Reading the interface between a nanobody and an anti-sigma factor antagonist

The target, an anti-sigma factor antagonist from Acidobacteriota (possibly one domain of it): MGEIVSISGRVAIDTSSRMRDRLADALRSKPDALTIDLTQVDYMDTSGLATLIEAMRLARQQNTELLLRGVQEQPRYLLRVSDLDRVFPIEEDAKP

The starting nanobody: QVQLVESGGGLVQAGASLRLSCAASGSTFNFDTYSMGWYRQAPGKQRELVAAITPLGRVTNYADSVKGRFTISRDRAKNMVYLQMNSLKPEDTAVYYCNFGNPGSGRLGDSWGQGTQVTVSS

Predicted starting complex, target first:
Amino acid sequence: MGEIVSISGRVAIDTSSRMRDRLADALRSKPDALTIDLTQVDYMDTSGLATLIEAMRLARQQNTELLLRGVQEQPRYLLRVSDLDRVFPIEEDAKP
Amino acid sequence: QVQLVESGGGLVQAGASLRLSCAASGSTFNFDTYSMGWYRQAPGKQRELVAAITPLGRVTNYADSVKGRFTISRDRAKNMVYLQMNSLKPEDTAVYYCNFGNPGSGRLGDSWGQGTQVTVSS
Repeated sequence: MGEIVSISGRVAIDTSSRMRDRLADALRSKPDALTIDLTQVDYMDTSGLATLIEAMRLARQQNTELLLRGVQEQPRYLLRVSDLDRVFPIEEDAKP
Repeated sequence: QVQLVESGGGLVQAGASLRLSCAASGSTFNFDTYSMGWYRQAPGKQRELVAAITPLGRVTNYADSVKGRFTISRDRAKNMVYLQMNSLKPEDTAVYYCNFGNPGSGRLGDSWGQGTQVTVSS
């Protein structure tokens, strides 16, 4: 069905390779969907953005649906100014 | 700026089914790379999310009140989004709108269409 990868802390040049490895591992099983939970990510730089773009390219090649969950203020702003907020599906909060 | 057009509403009795359709106005904009949602607003109430679907259609979510009765789907080739509504109840009475996911927080989804009225009588 789907995979969830939860990322925490800052996603920057010194931590982005760890995120890349985790996302690659999750995509290796070719799930129907991969949700990247960014709820606990309060900061992301361009290396983090590049890692997300790379994951999206891999997901599309293998027909895996990739979604972002819990996108906080600063990462959301980074996506918007990069014109990527319309490229990455951002999961709308599922309210009861 | 993209205009979405809803259709398929009507007046039905409780227990009936309806299928709503959502299309882009002008046919030049392809929205199959965006998450899409169906929303509804009853008189005197706030607009609420009914169902949402991801670009490939692999992930859907539903309001608890419609889960098991409504099904969101999309036809990417026809650039259409649908809402199949089964076992309709009077509380489903509302104007139904389609829009991009997370409306009001970006360039897309800042405006709503006319919607389509669904009225369910007991």

In the starting model, the binder's CDR2 loop lay along the target strand carrying E65 and L67, while CDR3 reached target I90 and E92 and came near the helical R86. Numbering is sequential along each chain, without an antibody scheme. All structures and changes in binding were computed, not measured. Each mutant was compared with the parent sequence, meaning the best design up to that point.

The first mutant combined Y34→D and N102→E. Y34 had grazed target R86, and N102 had hydrogen-bonded to target I90 and E92. The calculation disfavored the pair and found no reliable pose. A carboxylate at 102 may have been repelled by target E92.

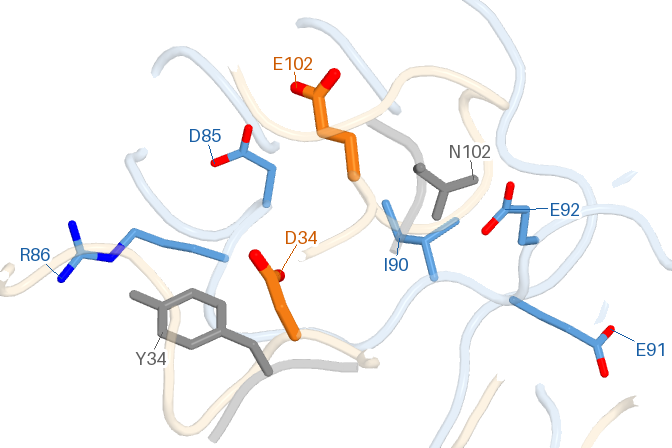
N102→E and Y34→D overlaid on the earlier pose near target R86, I90 and E92, with old side chains gray, new ones orange and target residues blue. Only one of the repeated predictions is pictured each time, with dashes for its possible hydrogen bonds; the discussion ignores those that don't recur across predictions.

Next came G104→W and L108→P, at CDR3 positions without steady target contacts. This mutant outperformed in silico and became the parent sequence. The pose shifted: W104 packed against target R76, L79, D85, I90 and E92, and the P108 backbone hydrogen-bonded to target R86. The indole probably supplied missing contact surface, while proline may have stiffened the loop.

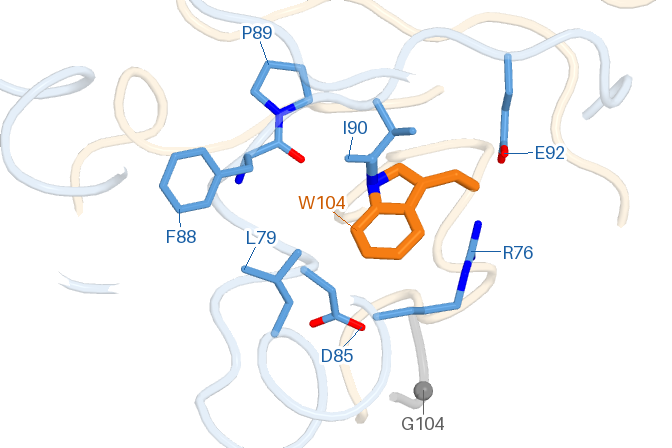
G104→W in the new pose, among target R76, L79, D85, I90 and E92.

Y34→R, G57→R and F100→Y followed. Both aromatic residues had rested on target R86, Y34 also on V87, and the G57 backbone had bonded to target E65. The combination was predicted to be severely damaging, with no trustworthy pose. Placing another arginine beside target R86 was one plausible cause.

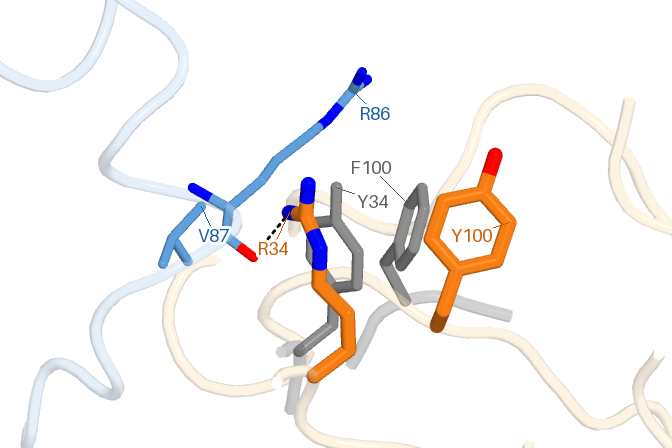
Y34→R and F100→Y beside target R86 and V87.

W104→I and S105→D replaced the broadly packed tryptophan and a serine lying against target D85. The mutant was expected to be a weaker binder. I104 packed only on target E91, and D105 sat near target E92, suggesting both lost surface and charge repulsion.

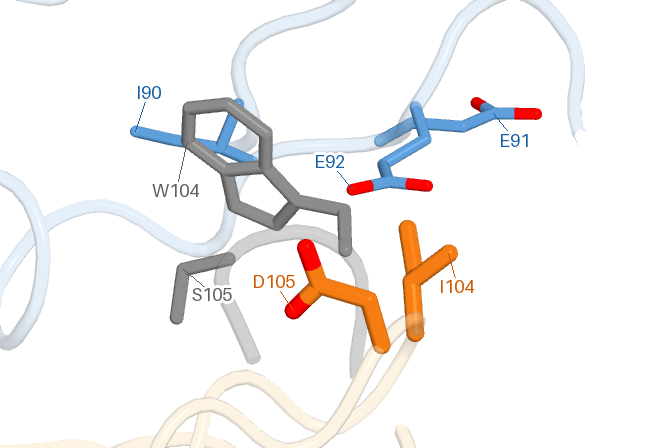
W104→I and S105→D near target I90, E91 and E92.

V59→Y and G109→L altered a valine packed on target L67 and a glycine at the fringe of target R86. Together they were predicted to stabilize the complex, and both were carried forward. Y59 covered target A33, E65 and L67, whereas L109 still hardly reached R86. The ring's wider coverage of the strands was the likelier explanation, although it was not tested alone.

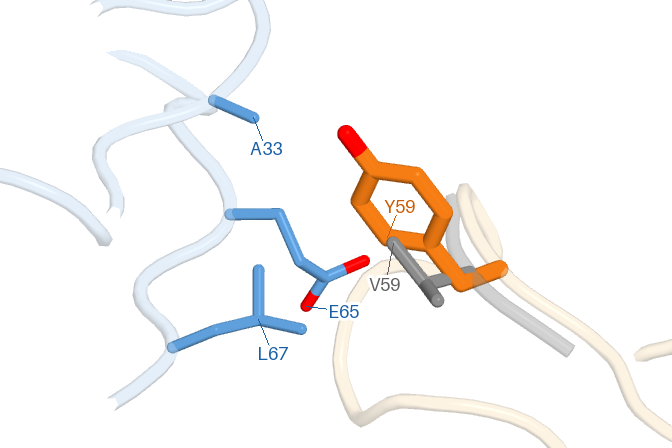
V59→Y against target A33, E65 and L67.

The next mutant carried T33→N, T54→K and R58→G. T33 had contacted target R60 and V87, T54 had hydrogen-bonded to target E65, and R58 had formed a salt bridge with target D32. It was strongly disfavored by the calculation, and no dependable pose emerged. Stripping polar anchors from CDR2 could account for this.

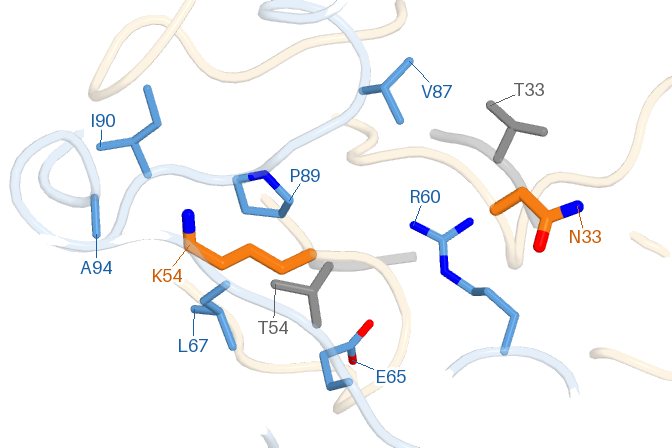
T33→N and T54→K overlaid on the earlier pose near target R60, E65 and V87.

D32→Y, P55→L and D110→Y came together. Binder D32 and P55 had contacted target R60, and D110 had paired with target R86. The mutant underperformed in silico. L55 kept its packing and added a backbone bond to target E65, but Y32 only brushed R60 and Y110 had no steady partner. Losing acidic groups near target arginines probably outweighed the gain.

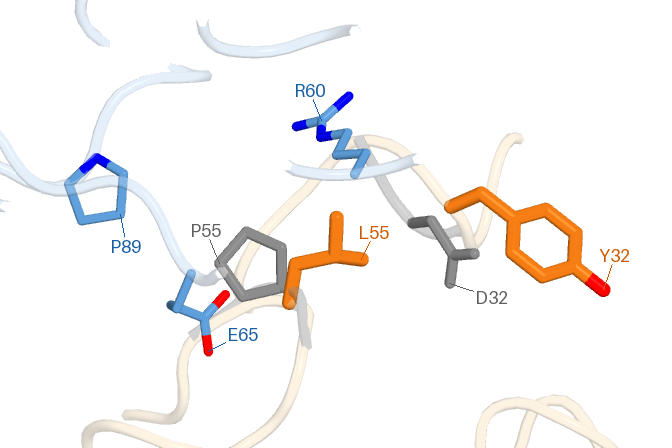
P55→L and D32→Y near target R60, E65 and P89.

Y34→Q was paired with R107→S. Y34 had packed on target R86 and V87, while R107 had formed salt bridges with target D83 and D85, despite the nearby positive charges of R80 and R86. Weaker binding was predicted. Q34 scarcely met its neighbors, and S107 made just a backbone bond to R86. Both side chains were apparently too small to replace what had been removed.

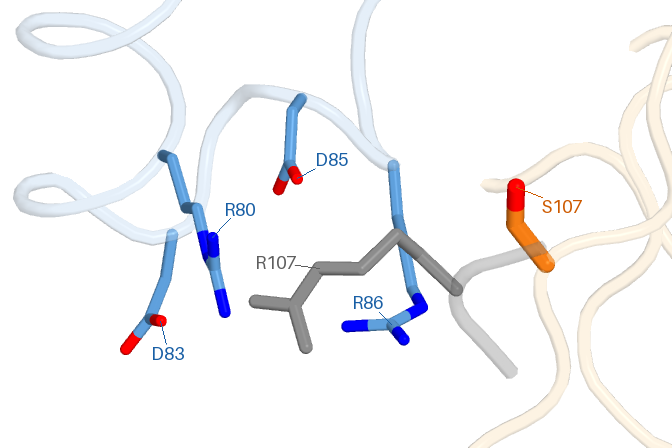
R107→S among target R80, D83, D85 and R86.

W104→H and L109→D changed a tryptophan that now lay on target P89, D93 and A94, and a leucine skimming target R86. They were predicted to destabilize the complex. The pose moved, leaving H104 in faint contact with target R76 and R80 and D109 without a steady partner. The smaller, more polar ring seemed a poor substitute for indole.

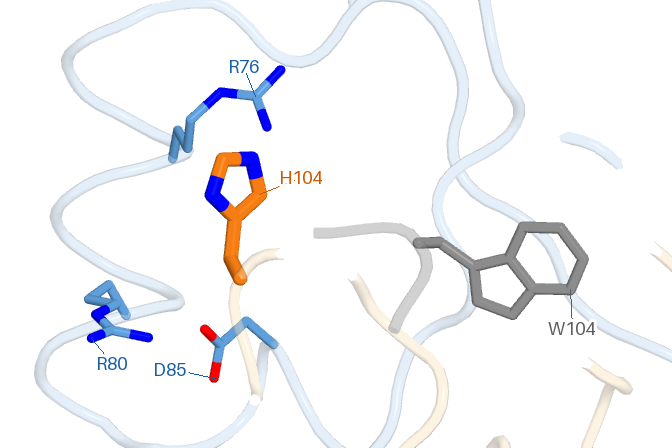
W104→H in the new pose near target R76, R80 and D85.

Y59→R, N102→E and W104→G removed both of those acquired aromatic rings, along with an asparagine bonded to the backbone of target D85 and F88. The mutant was expected to be a much weaker binder and could not be placed with confidence. Disrupting CDR2 and CDR3 together probably left too little support.

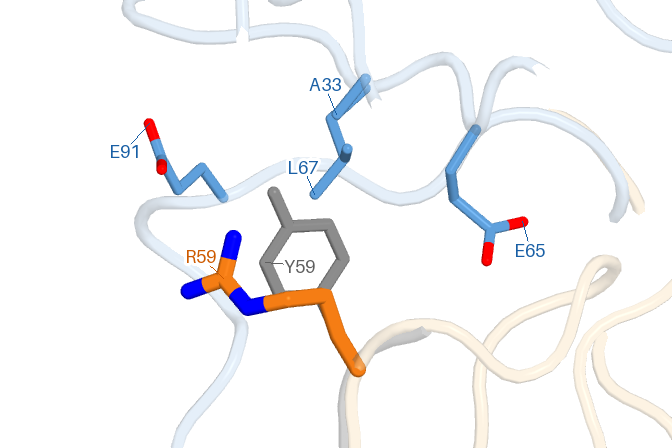
Y59→R overlaid on the earlier pose near target A33, E65 and L67.

Y34→W and T54→S varied the ring on target R86 and V87 and the threonine bonded to target E65. The calculation disfavored them. S54 preserved the hydrogen bond, but W34 packed only on R86, and binder T33 also lost V87. Poorer coverage of that hydrophobic side chain may have been the cost.

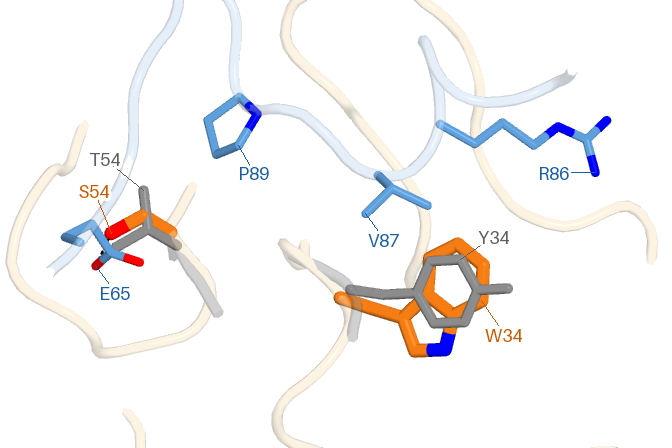
T54→S and Y34→W beside target E65, R86 and V87.

G57→L and N102→S involved residues that had bonded, respectively, to target E65 and to the backbone of target D85 and F88. The pair was predicted to be damaging. L57 retained the backbone bond without adding packing, while S102 merely grazed target I90. Serine was presumably too short to reach the asparagine's partners.

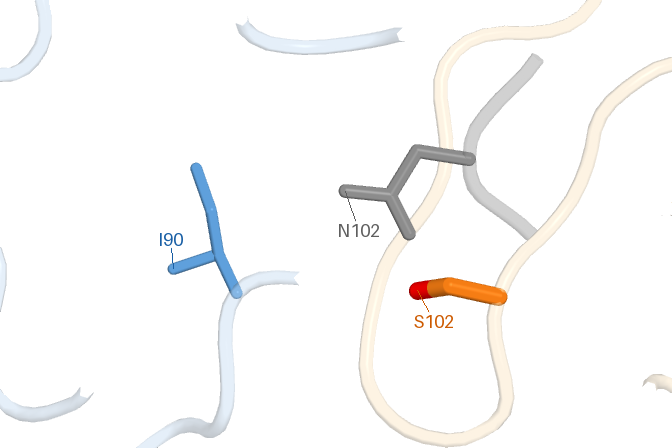
N102→S near target I90.

P55→R and W104→Y replaced the proline on target R60 and the tryptophan on target P89, D93 and A94. This mutant underperformed badly in silico. R55 gained hydrogen bonds to target T64 and E65 but brought a positive charge close to R60, and Y104 lay on target I90 and E91 instead. Repulsion and a smaller ring may both have contributed.

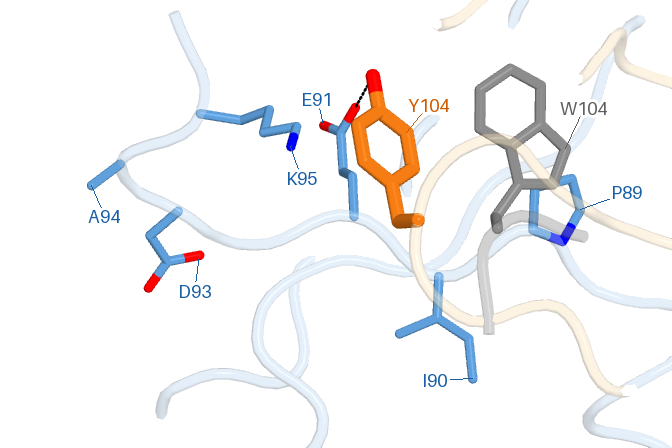
W104→Y near target P89, I90, E91, D93 and A94.

Y59→G and R107→S removed the ring over target A33, E65 and L67 and the salt bridges to target D83 and D85. A large destabilization was predicted. G59 hardly contacted E65, and S107 hydrogen-bonded to target R80 and R86. The loss exceeded that of the earlier R107→S mutant, consistent with an important role for Y59, though the accompanying substitution differed.

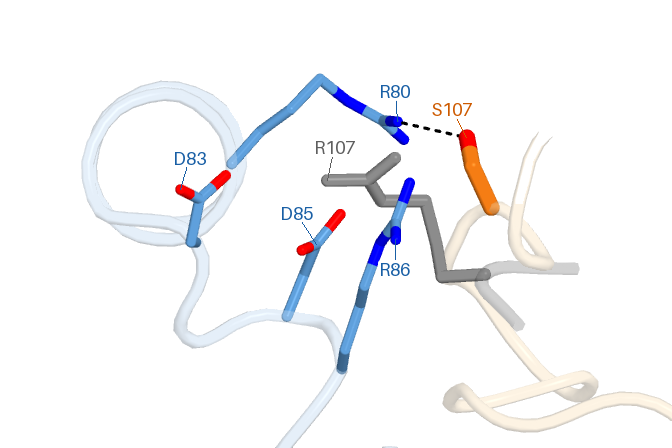
R107→S beside target R80, D83, D85 and R86.

P55→R was then combined with D110→Y, changing the proline against target R60 and the aspartate paired with target R86. The result was expected to be a weaker binder. R55 again approached the like charge of R60, and Y110 made no lasting contact. Both substitutions probably worsened the charge match with the target's arginines.

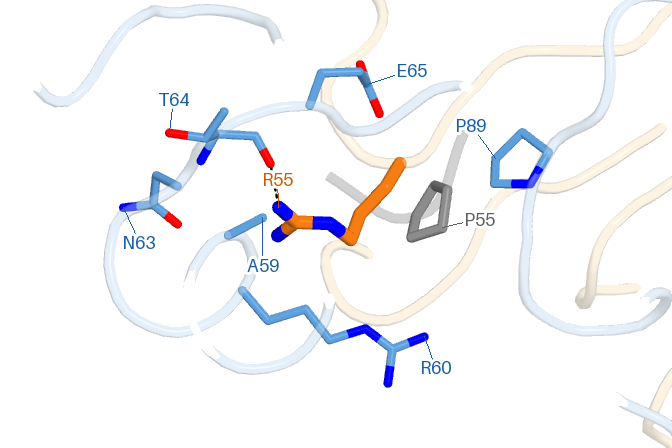
P55→R near target R60, T64 and E65.

Y59→W and N102→I altered the tyrosine on target A33, E65 and L67 and the asparagine bonded to the target backbone. The calculation disfavored this mutant. W59 covered the same residues, but I102 made no steady contact and binder R58 lost its salt bridge to target D32. The larger ring apparently added little to offset those losses.

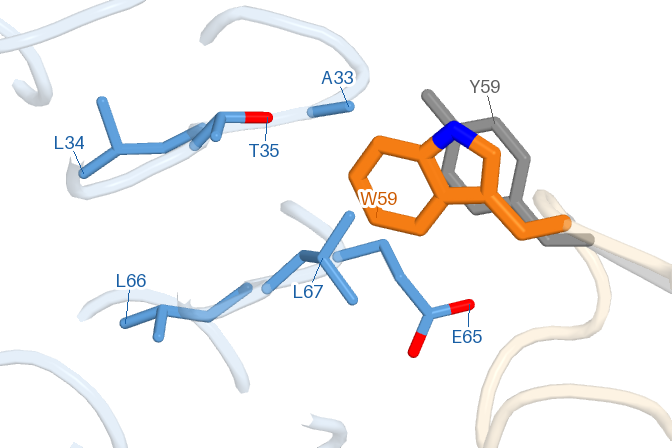
Y59→W over target A33, E65 and L67.

Another mutant combined S35→G, R58→K and L109→G. S35 and L109 had only skimmed target P89 and R86, respectively, while R58 had contacted target D32, N63 and E65. The set was predicted to be advantageous and was kept. G35 formed a backbone-to-backbone hydrogen bond with target R86, K58 preserved the salt bridge and hydrogen bonds, and G109 remained peripheral. Removing the serine side chain may have let the backbones approach, but no substitution was isolated.

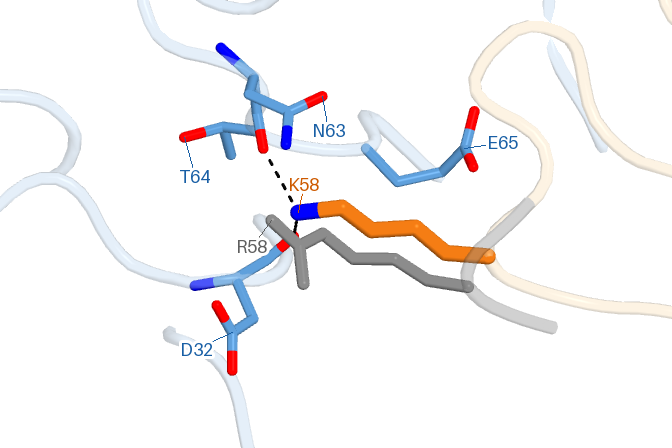
R58→K among target D32, N63, T64 and E65.

That mutant was the best design overall and was predicted, with a confidently modelled interface, to bind far better than the start. It carried S35→G, R58→K, V59→Y, G104→W and L108→P, with position 109 back at glycine.

The final sequence: QVQLVESGGGLVQAGASLRLSCAASGSTFNFDTYGMGWYRQAPGKQRELVAAITPLGKYTNYADSVKGRFTISRDRAKNMVYLQMNSLKPEDTAVYYCNFGNPWSGRPGDSWGQGTQVTVSS

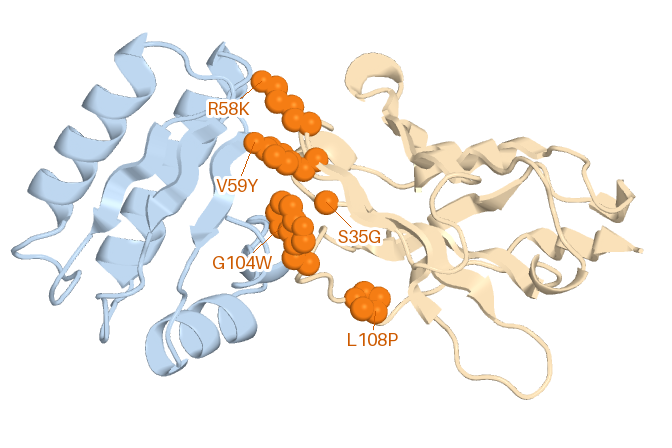
The final complex, with the target pale blue, the binder pale orange and side chains that differ from the start as orange spheres.

The predictions favored a binder that held both the target's E65 strand and the stretch from D83 to E92. At the strand, they favored T54 and the CDR2 backbone bonding to target E65, a positive residue at 58 for target D32, and tyrosine at 59 over target A33 and L67. Around target R86, they favored Y34, a glycine at 35 with its backbone bond, P108, and R107 reaching target D83 and D85. They also favored tryptophan at 104, although its partners varied between models, and keeping N102 and D110.

The calculations argued against smaller side chains at binder positions 59, 104 and 107, positive charge beside target R60, and added negative charge near target E92. Extra bulk at 109 appeared dispensable. Because every mutant combined substitutions, these preferences remained inferences from recurring patterns.